# Mutating an antibody Fv against ribosomal protein L25

A tyrosine near the N terminus marked one edge of the site on 60S ribosomal protein L25, with two light-chain loops gathered around it. From there the site ran across a largely nonpolar patch to the target's last helix and tail.

Target: MDAYKVIVSPIASETAMKKVEDGNILVFQVDIKANKNQIKSAVKELYEVDVQYVHTLVRPNGTKKAYIRLTADHDALDVANRIGYI

Starting design: VH: QVQLQQSGPRLVRPSQTLSLTCAISGDSISSYIQFWSWIRQSPSRGLEWLGRTSYHSSWRNDYAVSVKSRITVNPDTSRNQFTLQLNSVTPEDTALYYCARRDVSSGRYSGNVFGYWGQGTLVTVSS VL: QSALTQPASVSGSPGQSITISCTGTSSDKGRVFNVNWYQQHPDKAPKVLLYEDSKRLSGVSSRFSGSKSGNTASLTISGLQAEDQADYHCSSVTIRGQYVFGGGTKLTVL

Predicted starting complex, target first:
Amino acid sequence: MDAYKVIVSPIASETAMKKVEDGNILVFQVDIKANKNQIKSAVKELYEVDVQYVHTLVRPNGTKKAYIRLTADHDALDVANRIGYI
Amino acid sequence: QVQLQQSGPRLVRPSQTLSLTCAISGDSISSYIQFWSWIRQSPSRGLEWLGRTSYHSSWRNDYAVSVKSRITVNPDTSRNQFTLQLNSVTPEDTALYYCARRDVSSGRYSGNVFGYWGQGTLVTVSS
Amino acid sequence: QSALTQPASVSGSPGQSITISCTGTSSDKGRVFNVNWYQQHPDKAPKVLLYEDSKRLSGVSSRFSGSKSGNTASLTISGLQAEDQADYHCSSVTIRGQYVFGGGTKLTVL
Repeated sequence: MDAYKVIVSPIASETAMKKVEDGNILVFQVDIKANKNQIKSAVKELYEVDVQYVHTLVRPNGTKKAYIRLTADHDALDVANRIGYI
Repeated sequence: QVQLQQSGPRLVRPSQTLSLTCAISGDSISSYIQFWSWIRQSPSRGLEWLGRTSYHSSWRNDYAVSVKSRITVNPDTSRNQFTLQLNSVTPEDTALYYCARRDVSSGRYSGNVFGYWGQGTLVTVSS
Repeated sequence: QSALTQPASVSGSPGQSITISCTGTSSDKGRVFNVNWYQQHPDKAPKVLLYEDSKRLSGVSSRFSGSKSGNTASLTISGLQAEDQADYHCSSVTIRGQYVFGGGTKLTVL
């Protein structure tokens, strides 16, 4: 699956931004059909970072949310700044 | 009040480097979460974001794909300013150039909107 | 070549409502999220009207409203006034952090 199809948009909420700052975790809406390996690969391709883990859930509105923790040698806040998320 | 004051030459010859300076008052260039950007406007291309510099632990630059091979944006913390250098210009680089800062007045995480703009510098590239 | 498409011009008479569209393409760089809207009068820098699709910056008249449906954002100006005659630009950011503007829309008040 194309990385630009997998990653739909950033999720900009106060809770999500605390995860970026405190947890080294990016928070995105992703394609509903995307699995964790596809999400990990897309993030590595788009942002040139290594991913420690991916957790997903489906929100009540039917969209998939992904929590993507980066490895310690990468900074989620840098990625968030680069995409204008904060 | 945040203000952005531009300076630099208005006429540049083809193949030379376009250089502009944006001086910042009312804010620090090292402010966290701030994007210090250059944007240009021409009748044929409309508004075009060219690139930015930002500070988080270290300086980072992000450039528009269309100019990435020719552009440099440099922060100068001692003078509280940032510069644009665009190499190897052609007449297609003739435009009104703005510096701009991201607006955070609606909240820390309020988005990607440019609320503060310099006065603009019309740069003509011709022989 | 812009990832965001706007009509080149729109017109309306005083008191009418008008809508300006901003549509992302289906390409990998054309998705529309957190759209911003700017008003630009001649010889002036653009001024923020709306951010995050529909939120008004402080001091912006409630005559300006925004919405988004699918891949299209819209700016609506109600109760059109002569001073609304200006250029209007939408903007967004791609997933790779490329800031993009629409081509701009010239509003003429008749």

All the structures and binding outcomes here were computed, and none was measured. Numbering runs sequentially along each chain, not by an antibody scheme. Binder residues carry the label VH or VL, and unlabelled residues belong to the target. Each candidate was built on the working design, the best so far, and compared with it.

1. VL R96P replaced a CDR-L3 arginine that hydrogen-bonded to Tyr4 and lay against Tyr4 and Leu46. The candidate was inferior by the score and was dropped. It could not be placed reliably on the target, perhaps because proline both removed those contacts and constrained the loop's backbone.

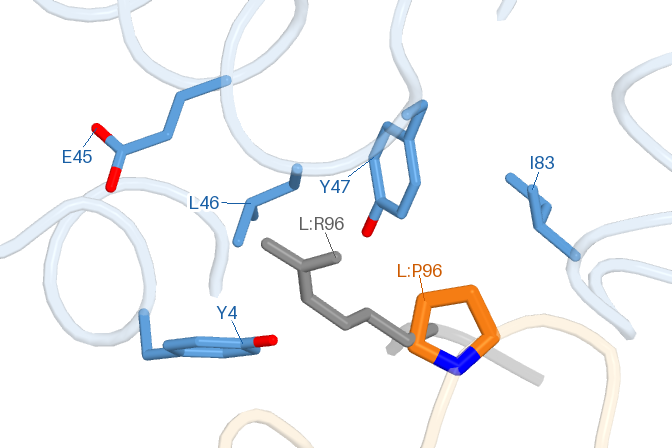
VL R96P near Tyr4, Leu46 and Tyr47, with the old side chain gray, the new one orange and target residues blue. These views use one predicted model apiece and draw its polar contacts as dashes; the text goes by what most predictions agree on, which may be fewer bonds.

2. VH R108Y, VL R96P and VL G97A came together. VH Arg108 had formed a salt bridge with Glu21, VL Arg96 had met Tyr4 and Leu46, and VL Gly97 had grazed Arg82 and Ile83. The score judged the set inferior. No dependable pose emerged, and the proline alone may have sufficed for that.

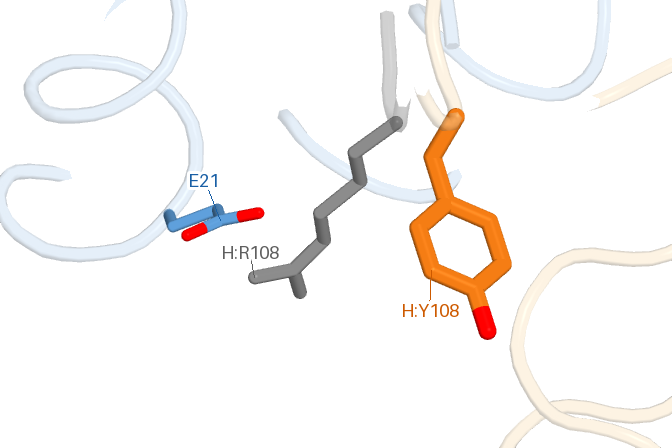
VH R108Y beside Glu21, with the variant laid onto the earlier design's pose.

3. VL I95R changed a CDR-L3 isoleucine that rested on Ile7 and Tyr47 and hydrogen-bonded to Tyr47 through its backbone. It proved inferior, with no trustworthy placement. A charged side chain probably suited this nonpolar patch poorly.

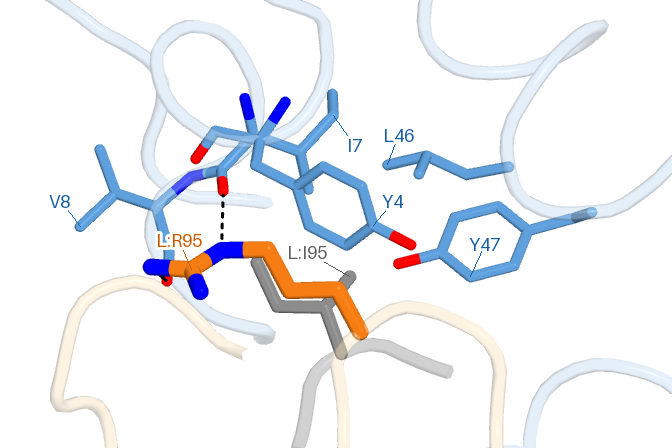
VL I95R among Tyr4, Ile7, Leu46 and Tyr47.

4. VH R102S and R108A removed CDR-H3 arginines that engaged the Ile86 backbone and Glu21, respectively, while VL I95W enlarged the residue on Ile7 and Tyr47. By the score, the result was inferior. The pose was uncertain, so lost polar contacts could not be separated from added bulk.

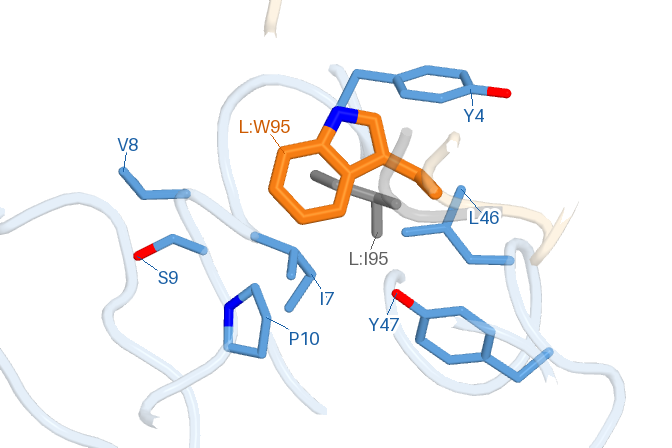
VL I95W near Tyr4, Ile7, Pro10 and Tyr47.

5. VH R60Y replaced a CDR-H2 arginine lying on Asp78, close to the like charge of Arg82. VH N112S and VL V93F changed residues touching Gly84 and Ile83, respectively. The candidate scored about level and was not kept. VH Tyr60 hydrogen-bonded to Asp78, and VL Phe93 met Gly84 as VH Ser112 drew back from it, so gains and losses may have cancelled.

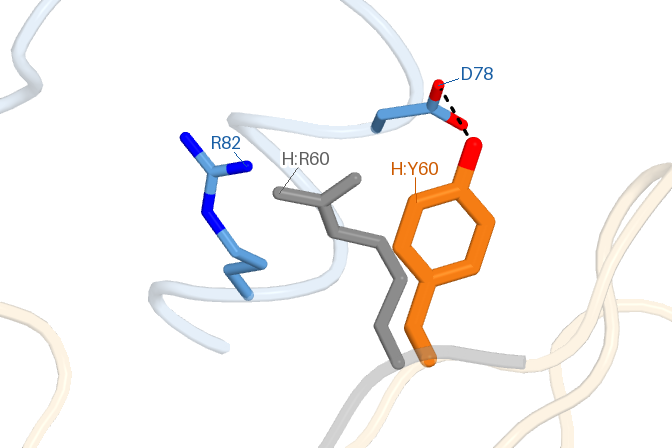
VH R60Y with Asp78 and Arg82.

6. VH I33T altered a CDR-H1 residue brushing Asn81 and Ile86, alongside VH R108Y at the Glu21 salt bridge and VL I95F on Ile7 and Tyr47. The score was essentially unchanged, and the working design stood. VH Thr33 made no lasting contact, and VH Tyr108 lay on Met17. VL Phe95 met Tyr4 and Ile7 and kept the backbone bond to Tyr47, suggesting that the patch could accept another nonpolar side chain.

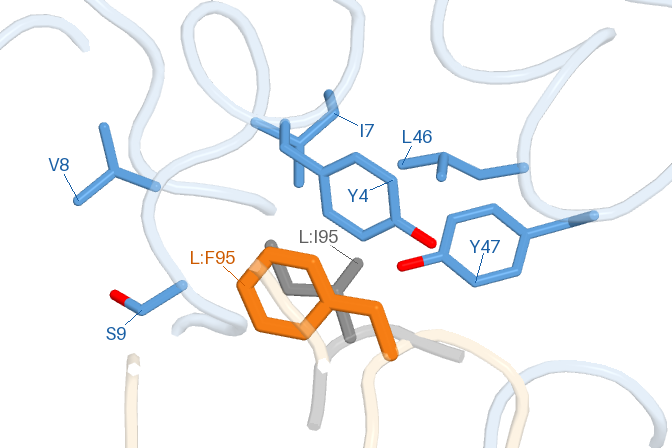
VL I95F beside Tyr4, Ile7 and Tyr47.

7. VH R108Y and Y109G were combined with VL R96P. Both VH residues had engaged Glu21, the tyrosine also covering Met17 and Ile86, while VL Arg96 had touched Tyr4 and Leu46. This candidate came out inferior. Like the others carrying that proline, it lacked a reliable pose, leaving the glycine's effect unknown.

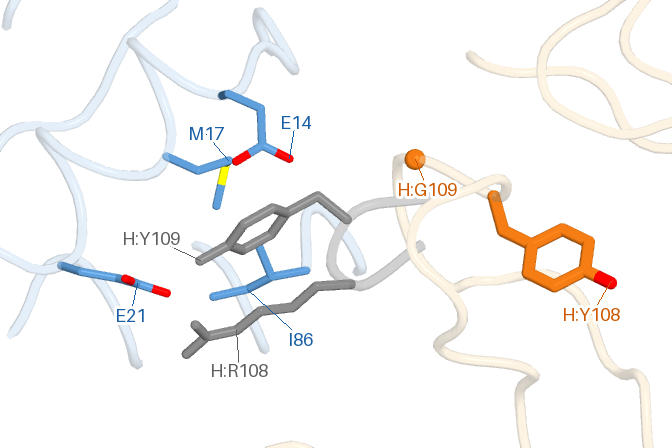
VH Y109G and R108Y near Glu14, Met17, Glu21 and Ile86, with the variant laid onto the earlier pose.

8. VH S57K lengthened a CDR-H2 serine that had no stable contact with the target. The candidate was superior by the score and became the working design. The lysine formed a salt bridge with Asp75. That charge pair, added without giving up a contact, probably explained the predicted gain in binding.

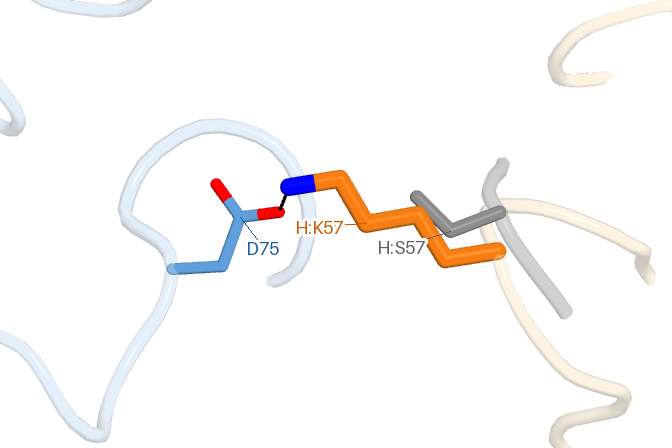
VH S57K with Asp75.

9. VH I33Y, S105Y and R108Y introduced three tyrosines. VH Ile33 now lay against Leu77, Asn81 and Ile86, VH Ser105 was free of the target, and VH Arg108 paired with Glu21 near Lys18. The score was comparable, so none was retained. VH Tyr33 bonded to the Asp78 backbone, VH Tyr105 stayed free, and VH Tyr108 met Met17 as VH Tyr109 left it, apparently an even exchange.

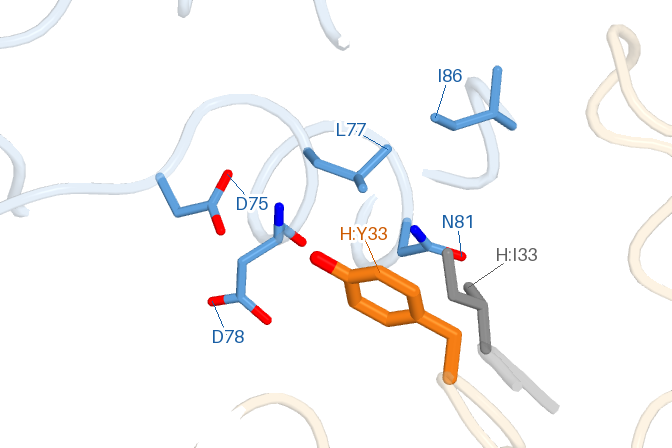
VH I33Y near Leu77, Asp78, Asn81 and Ile86.

10. VL R31N shortened a CDR-L1 arginine that hydrogen-bonded to the backbone of Tyr4, Ile7 and Val8. It scored about the same, and the arginine stayed. The asparagine made no steady contact, so those bonds seemed worth little overall, possibly because water could satisfy the same groups.

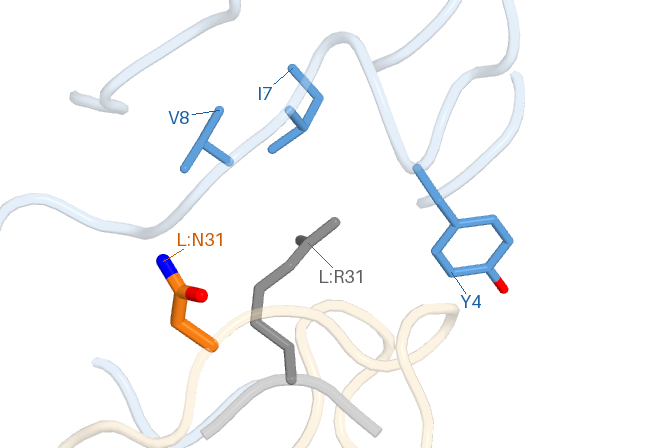
VL R31N beside Tyr4, Ile7 and Val8.

11. VH G111L changed a glycine skimming Gly84, VL D28Q an aspartate on Tyr4 near Asp2, and VL I95W the isoleucine now against Tyr4, Ile7, Ser9 and Pro10. The combination was inferior to the working design and had no convincing pose. Both candidates with this tryptophan had fared alike, hinting at crowding, although neither isolated it.

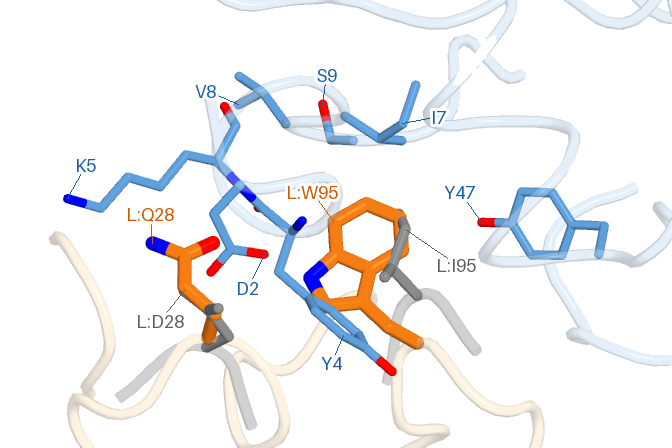
VL I95W and D28Q near Asp2, Tyr4, Ile7 and Tyr47.

12. VH S58K, VH S105Y and VL Q98T all replaced residues without steady target contacts. The score rated this candidate superior, and all three were carried forward. The new residues made no steady contacts either. Elsewhere, VH Phe35 gained Arg82, VH Arg52 lost its bond to that residue's backbone, and VH Ile33 and VH His56 left Leu77. These shifts did not explain the improvement.

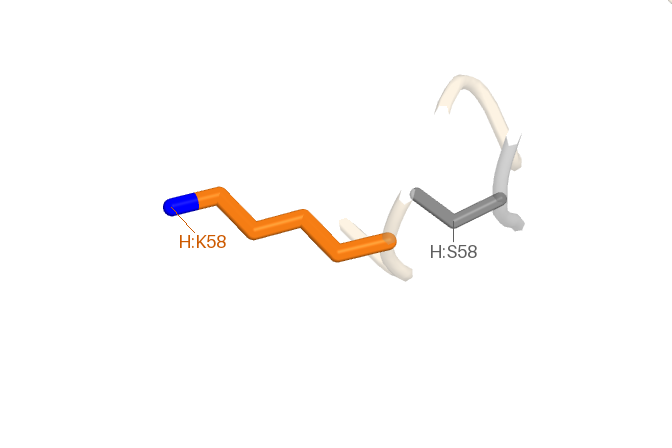
VH S58K, with no target residue close enough to be drawn.

13. VH Y32E, F35G and R108Y replaced a tyrosine grazing Leu77, a phenylalanine against Asn81 and Arg82, and an arginine now lying on Glu14 and Met17. The outcome was inferior by the score. VH Tyr108 hydrogen-bonded to Glu14, but neither new CDR-H1 residue held the target. Since VH R108Y had appeared in level candidates, losing the CDR-H1 rings was the likelier cause.

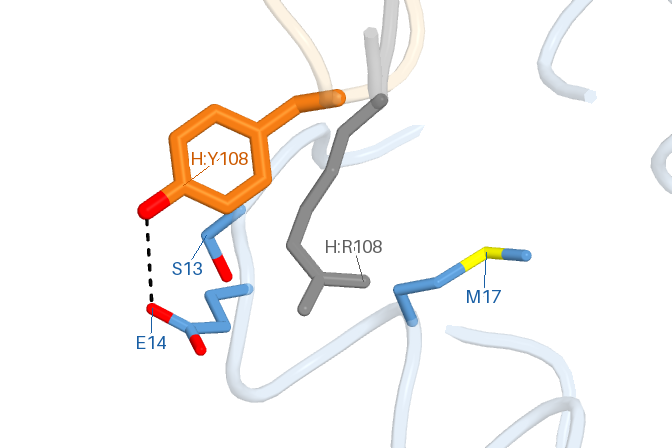
VH R108Y with Ser13, Glu14 and Met17.

14. VH R108M changed the arginine on Glu14 and Met17, VL R31A the one bonded to the target's N-terminal backbone, and VL G97Y the glycine near Arg82 and Ile83. Together they scored as inferior. VH Met108 kept Met17 and VL Ala31 lost contact, while VL Tyr97 lay among Tyr47, Val79, Arg82 and Ile83 and bonded to the Tyr47 backbone. The added packing brought no net benefit, and the contacts singled out no cause.

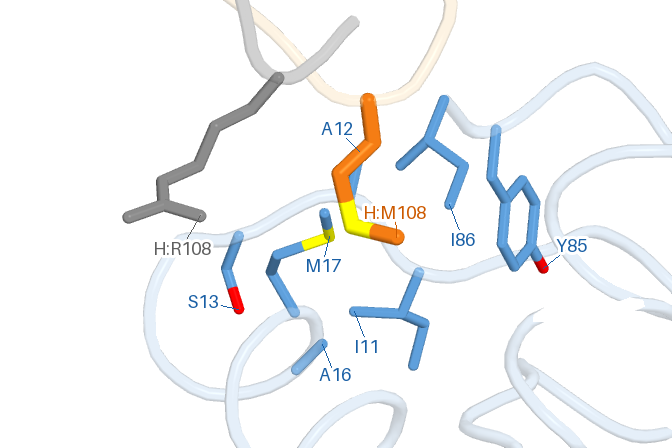
VH R108M near Ser13, Met17, Tyr85 and Ile86.

15. VH S54T and V104P changed residues with no lasting target contact, and VL K29V replaced a lysine resting on Tyr4. Superior by the score, this candidate became the working design. VH Thr54 only brushed Asn81, and the other two made no steady contact. VH His56 regained Leu77 and moved its hydrogen bond from Asp75 to Asp78. Proline and branched side chains may have steadied the loops, but no mutation could be credited alone.

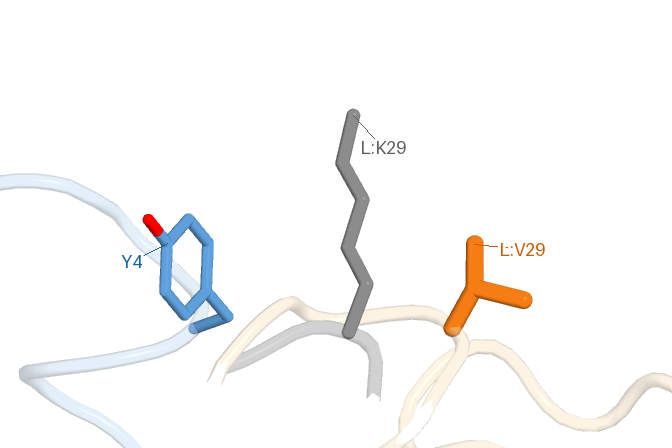
VL K29V beside Tyr4.

16. VH I33Y, by itself, replaced the isoleucine that lay on Asn81 and Ile86 and now bonded to Asn81 through its backbone. The score found it inferior. The tyrosine hydrogen-bonded to Asp78 but gave up Ile86 and the backbone bond. That bond had not been there to lose in candidate 9, which might explain the level result then.

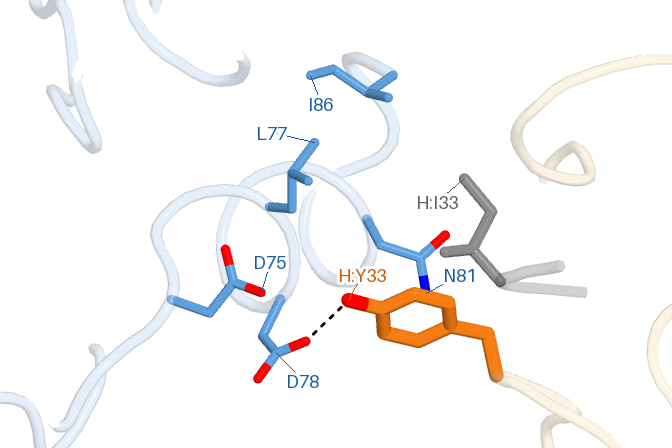
VH I33Y among Leu77, Asp78, Asn81 and Ile86.

17. VH R102G, Y109D and S110F changed CDR-H3, where the arginine had bonded to Asn81, the tyrosine had covered Glu14 and Met17, and the serine had skimmed Gly84 and Ile86. The candidate was far inferior by the score. VH Phe110 reached Pro10, Gly84 and Tyr85, but VH Gly102 lost contact, VH Asp109 made only glancing ones, and CDR-H1 loosened on Asn81. Lost anchors and an acid introduced near target glutamates plausibly both contributed.

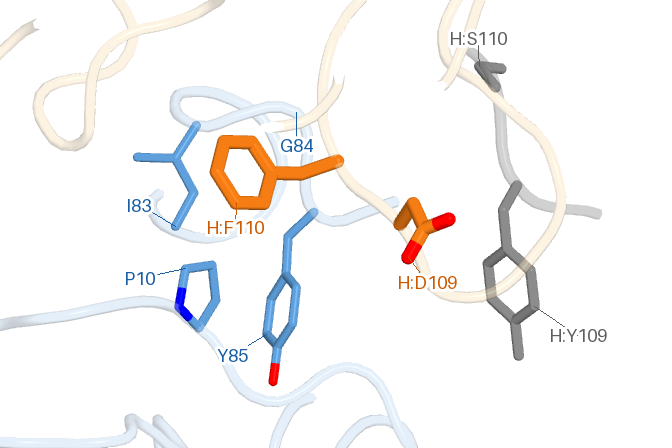
VH Y109D and S110F near Pro10, Gly84 and Tyr85, with the old binder laid onto the new pose.

Candidate 15 was the best overall, far superior to the start by the score and with a confidently predicted interface. It carried VH S54T, S57K, S58K, V104P and S105Y, with VL K29V and Q98T.

Final design: VH: QVQLQQSGPRLVRPSQTLSLTCAISGDSISSYIQFWSWIRQSPSRGLEWLGRTTYHKKWRNDYAVSVKSRITVNPDTSRNQFTLQLNSVTPEDTALYYCARRDPYSGRYSGNVFGYWGQGTLVTVSS VL: QSALTQPASVSGSPGQSITISCTGTSSDVGRVFNVNWYQQHPDKAPKVLLYEDSKRLSGVSSRFSGSKSGNTASLTISGLQAEDQADYHCSSVTIRGTYVFGGGTKLTVL

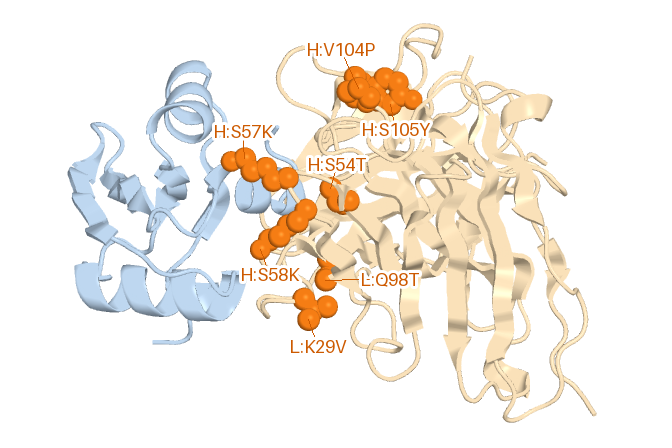
The final complex, with the target pale blue, the binder pale orange and side chains that differ from the start as orange spheres.

The predictions favored a positive charge at VH 57 facing Asp75, the only gain traced to a single mutation. Around Leu77, Asp78 and Asn81, they favored packing from VH Tyr32, Ile33 and Phe35, with hydrogen bonds from VH His56 and Arg102. VH Tyr109 supplied an aromatic face for Glu14 and Met17, while the salt bridge from VH Arg108 appeared replaceable. On the light chain, the preference was for a moderately sized nonpolar residue at VL 95 against Ile7, followed by VL Arg96 on Leu46. Loop positions outside direct contact also offered gains when changed in groups.

The computed results argued against arginine at VL 95, proline at VL 96 and, in the final setting, tyrosine at VH 33. Less certainly, because the mutations came in sets, they disfavored tryptophan at VL 95 and stripping the large side chains from VH 32, 35, 102 and 109.